Biochemist: The target is an HTH araC/xylS-type domain-containing protein from Puia: MKRKDAQLIREIREFLDQHLYEDHPIIDICRRFTINREKLQAGFHDQVQSTVHAYIIRQRMEKAARRLLDSDDSIKAIALNSGYKKQRSFNKTFKSIFQLTPAAYRRLHQAREEIRP

The starting nanobody, numbered sequentially along its chain, is: QVQLQESGGGLVQAGGSLRLSCAASGNISNIMNMGWYRQAPGKERELVASITSFGLTVYADSVKGRFTISRDNAKNTVYLQMNSLKPEDTAVYYCAAYQIIPPSKYSPSFTVQSYWGQGTQVTVSS

Folding the sequences together gives this model.
């Protein structure tokens, strides 16, 4: 019983990771995977310490942060690829989560890497 | 809500080391970013280091190469290993955590709630 629920939650996580930028109302997830809302949220809490919507937000922002650090793409391009129409909105959201602007985040990380041999 | 418990501060001679710990408890769901800040008397609070739930780190220029932030997810604890300490590192060190508050029926956008520990004094004598 709990093994089946844990496996189902992993399947939902994989689905969300592969469809990260699509809209995922809780009711649609529940219908698609035949799971009630309470089990869905409890299962996500047990596996990742997160609600479903917070998980999606977290995954989107971590992917944006990794691209900032792993590429020379402009912040505007990263914002657009993260689903933001305006760079200003991306910058505000990023700063609320990381407490740094995207530019500052990239700069502090890159300065550390330049010190390495 | 979220409670943060710092430990590991104290008095140490220049060149020495300390390890700070910050344990998170309570409703710890949706905490994405955690970090250490410090405030010396008469100075503004400044970022020392931060770490995400996925292990991405940043460091202030003043501590690069000397301090290391790490995270133990099983213990919900973040550490700051401070090596080669200088008198300029003397400050109250604060743990911070940033919790994503998901959208609700009254708020279509998520918000972020910050939580702060009480602070732990680090004093580096010359």
């Amino acid at each position: 019983m709990k093994r089946k629920d844990a496996q189902l939650i992993r399947e939902i996580r994989e689905f969300l990771d592969q469809h990260l930028y699509e809209d995922h109302p809780i009711i649609d997830i529940c219908r698609r995977f035949t799971i009630n809302r309470e089990k869905l949220q409890a299962g996500f809490h047990d596996q990742v310490q997160s609600t479903v919507h917070a998980y999606i937000i977290r995954q989107r922002m971590e992917k944006a942060a990794r691209r900032l650090l792993d590429s020379d793409d402009s912040i505007k391009a990263i914002a657009l690829n993260s689903g933001y129409k305006k760079q200003r909105s991306f910058n505000k959201t990023f700063k609320s989560i990381f407490q740094l602007t995207p530019a500052a985040y990239r700069r502090l990380h890159q300065a550390r890497e330049e010190i390495r041999p | 809500q979220v409670q943060l418990q710092e430990s590991g501060g104290g008095l140490v001679q220049a060149g020495g080391s300390l390890r700070l710990s910050c344990a998170a408890s309570g409703n710890i769901s949706n905490i994405m970013n955690m970090g250490w800040y410090r405030q010396a008397p008469g100075k503004e609070r400044e970022l020392v280091a931060s770490i995400t739930s996925f292990g991405l780190t940043v460091y202030a220029d003043s501590v690069k190469g000397r301090f290391t932030i790490s995270r133990d997810n099983a213990k919900n604890t973040v550490y700051l290993q401070m090596n080669s300490l200088k008198p300029e590192d003397t400050a109250v060190y604060y743990c911070a955590a940033y919790q994503i508050i998901p959208p609700s029926k009254y708020s279509p956008s998520f918000t972020v709630q910050s939580y702060w520990g009480q602070g732990t004094q680090v004093t580096v004598s010359s």

Structural biologist: All structures and binding effects here are computed by a model, not measured.

Biochemist: In CDR2, F54 packs against target R58, Q59 and E62, its backbone hydrogen-bonding to R66, while L56 rests on target A65, R66 and L69. Does F54Q+L56I make the nanobody a weaker binder?

Structural biologist: Yes, far weaker by prediction, with no reliable pose. Losing a ring and shifting a branch may both spoil the packing, but their effects can't be separated.

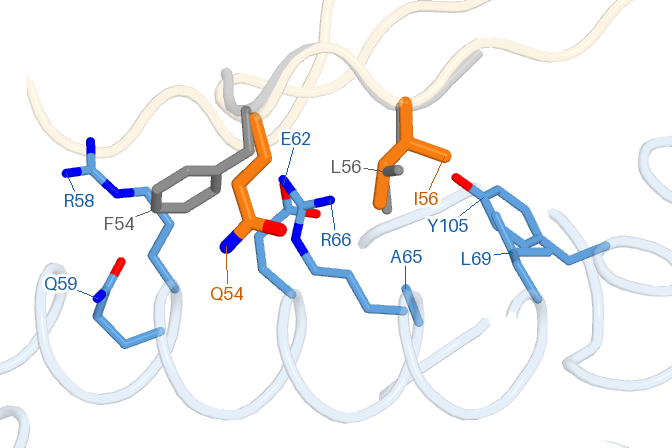
F54Q+L56I overlaid on the template's pose near target E62, R66 and L69, with old side chains gray, new ones orange and target residues blue. Here and below, any dashes link polar atoms that lie close in one sampled model; a bond that most other predictions lack is treated as absent in the text.

Biochemist: Y106, in CDR3, has no steady target contact. Where does F54Q+Y106F land relative to the template, our best design so far?

Structural biologist: Far below it in the prediction, again without a trustworthy pose. Suspicion falls on the shared F54Q, though neither variant isolates it.

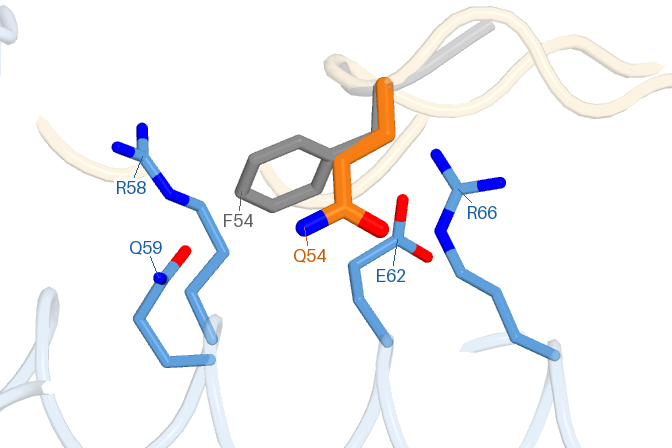
F54Q overlaid on the template's pose beside target R58, Q59, E62 and R66.

Biochemist: N33, in CDR1, hydrogen-bonds to target Q99 and the backbone of target I97. Does N33Y hold on more tightly?

Structural biologist: Seemingly not; its predicted grip loosens drastically, and its placement is uncertain. A bulky ring probably can't fit where a small amide reaches the target's backbone.

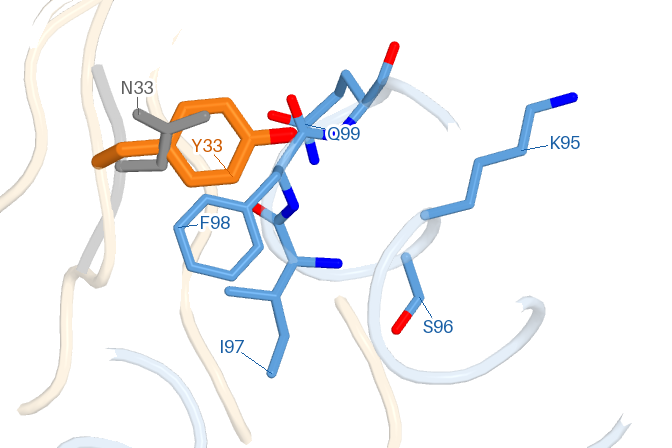
N33Y overlaid on the template's pose near target I97, F98 and Q99.

Biochemist: Also in CDR1, S29 hydrogen-bonds to target H45, while N30 hydrogen-bonds to target Q49, S50 and T51 and touches A54. Does S29N+N30D weaken or strengthen the association?

Structural biologist: It strengthens the modelled association and becomes the template. N29 only grazes target H45 and Q49. D30 keeps the bond to target S50 and forms a salt bridge with R58, so complementary charge may help, although both replacements arrive together.

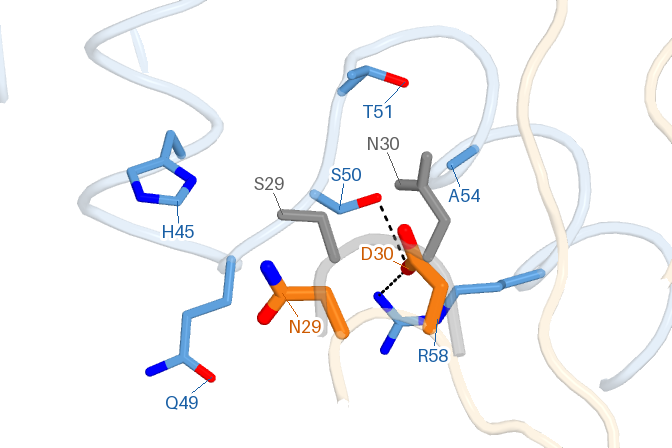
S29N+N30D with target H45, Q49, S50 and R58.

Biochemist: F54 now lies against target E62 and F98, still bonding to R66 through its backbone. Hypothetically, would F54Q alone make binding worse or better?

Structural biologist: Worse, the model says. Q54 hydrogen-bonds to target Q59 and still touches E62, but loses the F98 and R66 contacts. The new polar bond apparently can't make up for aromatic packing.

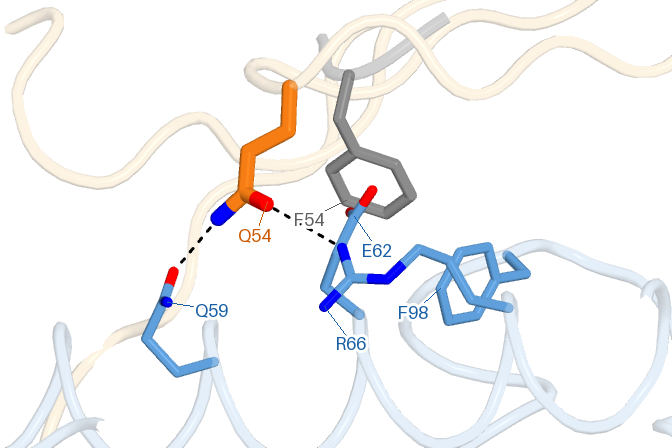
F54Q with target Q59, E62, R66 and F98.

Biochemist: Y106 still has no steady partner on the target. Is Y106F alone worth pursuing?

Structural biologist: Not for binding, which is predicted to stay about the same. F106 finds no partner either, so the hydroxyl seems dispensable here. That further implicates F54Q in their earlier pairing.

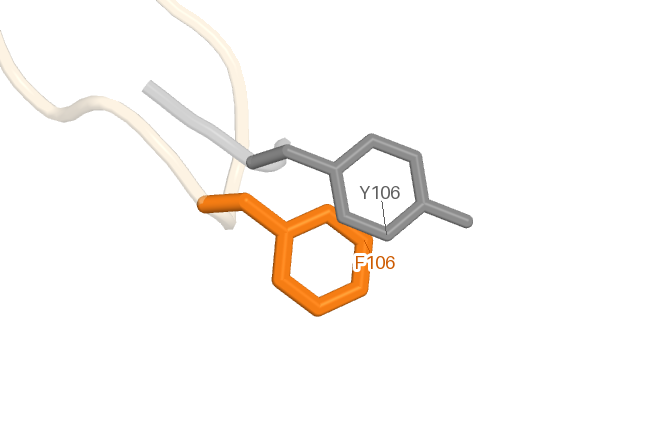
Y106F, with no target residue close enough to draw.

Biochemist: N29 only brushes target H45 and Q49. Does reverting it with N29S make a weaker binder?

Structural biologist: No, computed binding is essentially unchanged, and the template keeps N29. Serine brushes the same residues, which suggests that N30D supplied the earlier gain.

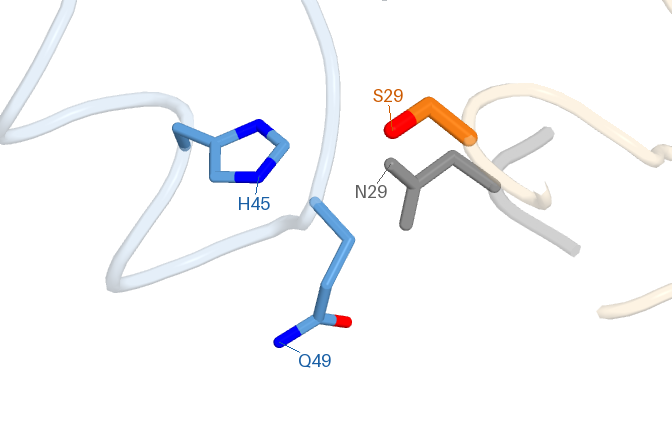
N29S beside target H45 and Q49.

Biochemist: N33 now hydrogen-bonds to target Q99 and the backbone of target F98, and P103 in CDR3 leans on target H53. Where does N33D+P103S land?

Structural biologist: Far below the template in predicted binding, with no dependable pose. Aspartate can't donate a side-chain hydrogen bond as asparagine does, and serine may loosen the loop. Either could be responsible.

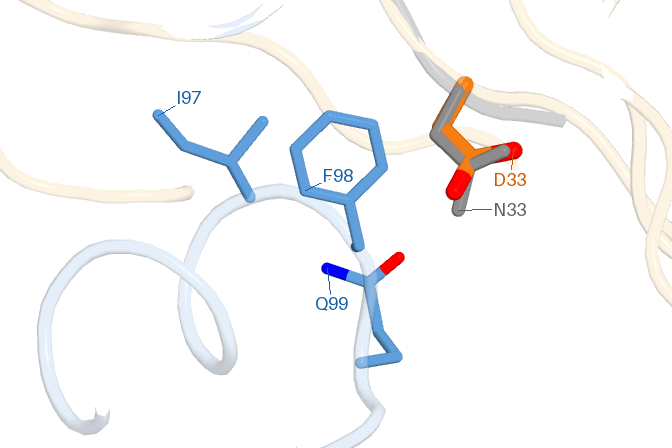
N33D overlaid on the template's pose beside target I97, F98 and Q99.

Biochemist: The binder's Y98, in CDR3, packs against target Q99. Does Y98K hold on more tightly?

Structural biologist: Seemingly not; the modelled grip loosens. K98 touches target I97 and Q99, but binder F110 loses its contact with I97. A flexible, charged chain may support this patch less well than a flat ring.

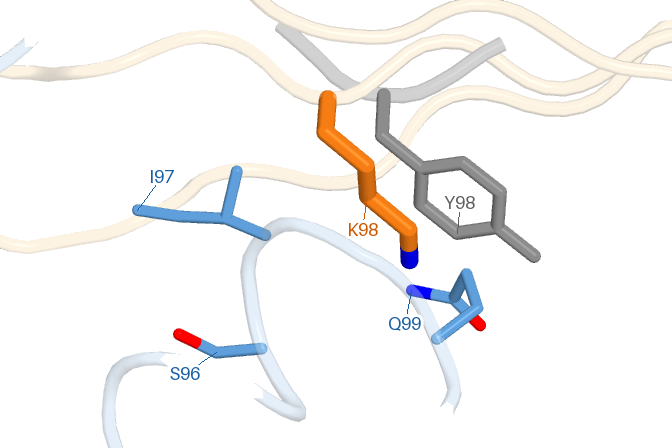
Y98K with target S96, I97 and Q99.

Biochemist: M32, in CDR1, reaches target R58, M61, E62, I97 and F98. Does M32I weaken or strengthen the association?

Structural biologist: It strengthens it in the prediction, so I32 joins the template. Isoleucine touches only target R58 and I97. Binder F54 regains its packing on R58, while D30 loses its salt bridge. A compact, less flexible side chain may seat the loops better, but the contacts alone don't explain the gain.

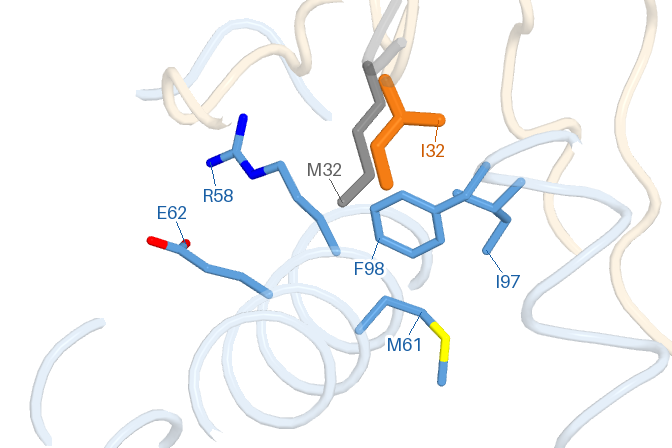
M32I among target R58, M61, E62, I97 and F98.

Biochemist: T52, in CDR2, rests on target F98. Would T52S make binding worse or better?

Structural biologist: Neither, as computed, so T52 stays. Serine hardly reaches target F98, suggesting that threonine's methyl group contributes little.

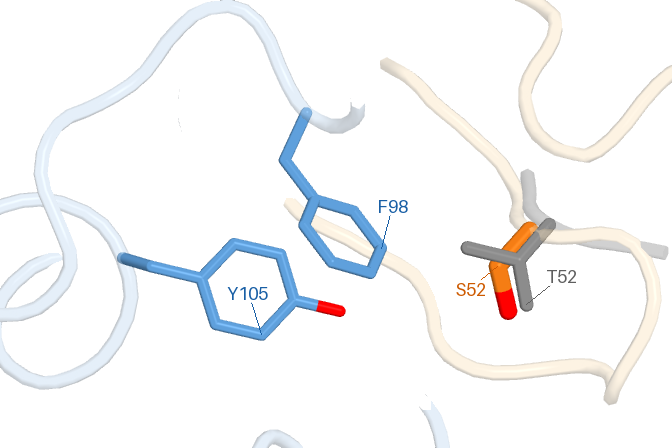
T52S near target F98 and Y105.

Biochemist: V112, in CDR3, sits against target S96. Is V112Q worth pursuing?

Structural biologist: No, it is expected to bind far worse, and no convincing pose emerges. A longer, polar side chain may not fit so close to the target's helix.

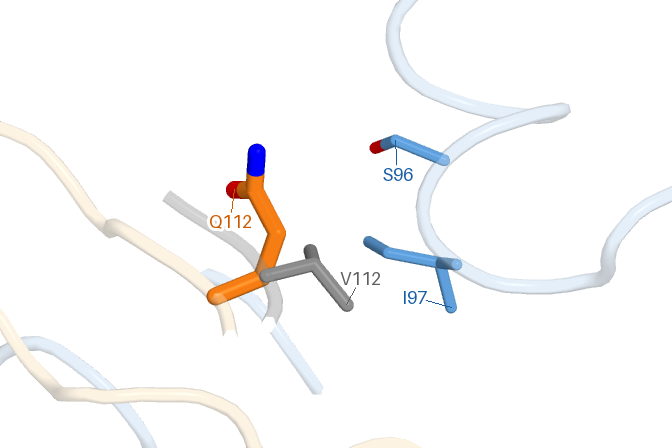
V112Q overlaid on the template's pose beside target S96 and I97.

Biochemist: I32 contacts target R58 and I97, and V112 contacts target S96. Does I32T+V112I make a weaker binder?

Structural biologist: Yes, much weaker by prediction, with the pose unresolved. Threonine puts a hydroxyl into a largely nonpolar contact, and isoleucine adds bulk at position 112. Either or both could be costly.

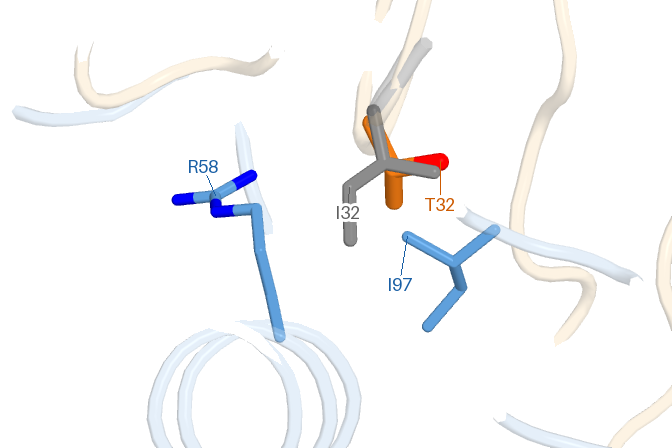
I32T with target R58 and I97.

Biochemist: P102, in CDR3, just skims target T51. Where does P102T land?

Structural biologist: Above the template in predicted binding, and it takes over that role. T102 hydrogen-bonds to target T51 and packs against A54. Further along the loop, K105 engages target Q41 and Y106 meets target I26. Threonine offers a hydroxyl and a freer backbone, which probably lets CDR3 settle against more of the surface.

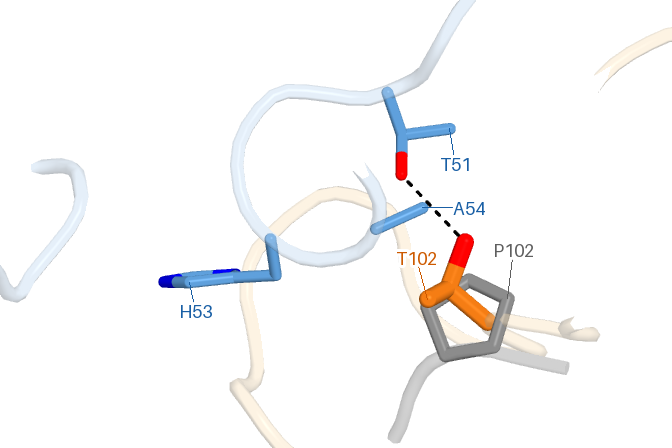
P102T with target T51, H53 and A54.

Biochemist: V58, in CDR2, packs against target Y105 and L108, and V112 still meets target S96. Does V58L+V112L hold on more tightly?

Structural biologist: Seemingly not; the computed grip is far looser, with no credible pose. Both sites may lack room for leucine. Every variant replacing V112 fares badly, though only V112Q tests that position alone.

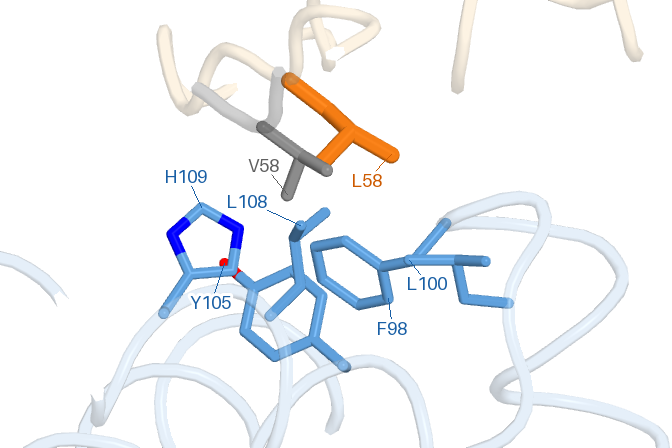
V58L overlaid on the template's pose near target F98, Y105 and L108.

Biochemist: Which design comes out best overall?

Structural biologist: The one carrying S29N+N30D+M32I+P102T, which has a confidently modelled interface and is predicted to bind far better than the start: QVQLQESGGGLVQAGGSLRLSCAASGNINDIINMGWYRQAPGKERELVASITSFGLTVYADSVKGRFTISRDNAKNTVYLQMNSLKPEDTAVYYCAAYQIITPSKYSPSFTVQSYWGQGTQVTVSS

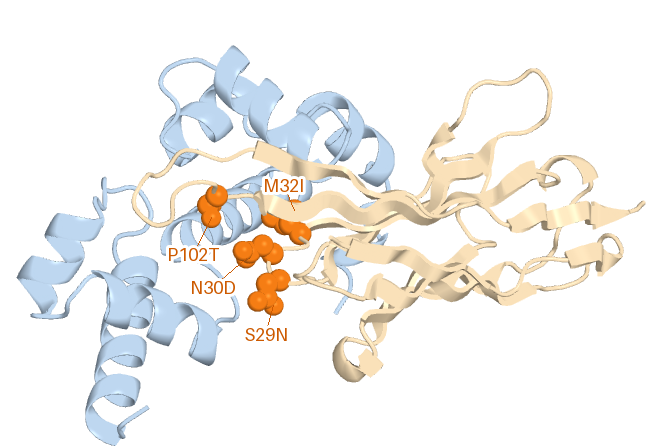
The final complex, with the target pale blue, the binder pale orange and side chains that differ from the start as orange spheres.

Biochemist: So what does this target want from a binder?

Structural biologist: The predictions favor close packing around target R58, I97 and F98, supplied by a compact, nonpolar I32 and an aromatic F54. Nearby, they favor a small amide at binder position 33 for bonding to the target's backbone, a ring at 98 against target Q99, and valine at 112 against target S96. On the polar side, they favor D30 at target S50 and T102 at target T51.

Binder L56 and V58 cover a nonpolar stretch including target L69, Y105 and L108, and I100 and F110 meet target I57, though none of these is tested alone. Binder positions 29, 52 and 106 tolerate the conservative replacements tried. The predictions argue against trading the rings at binder positions 54 and 98 for flexible polar chains, or putting bulkier side chains at 33 and 112.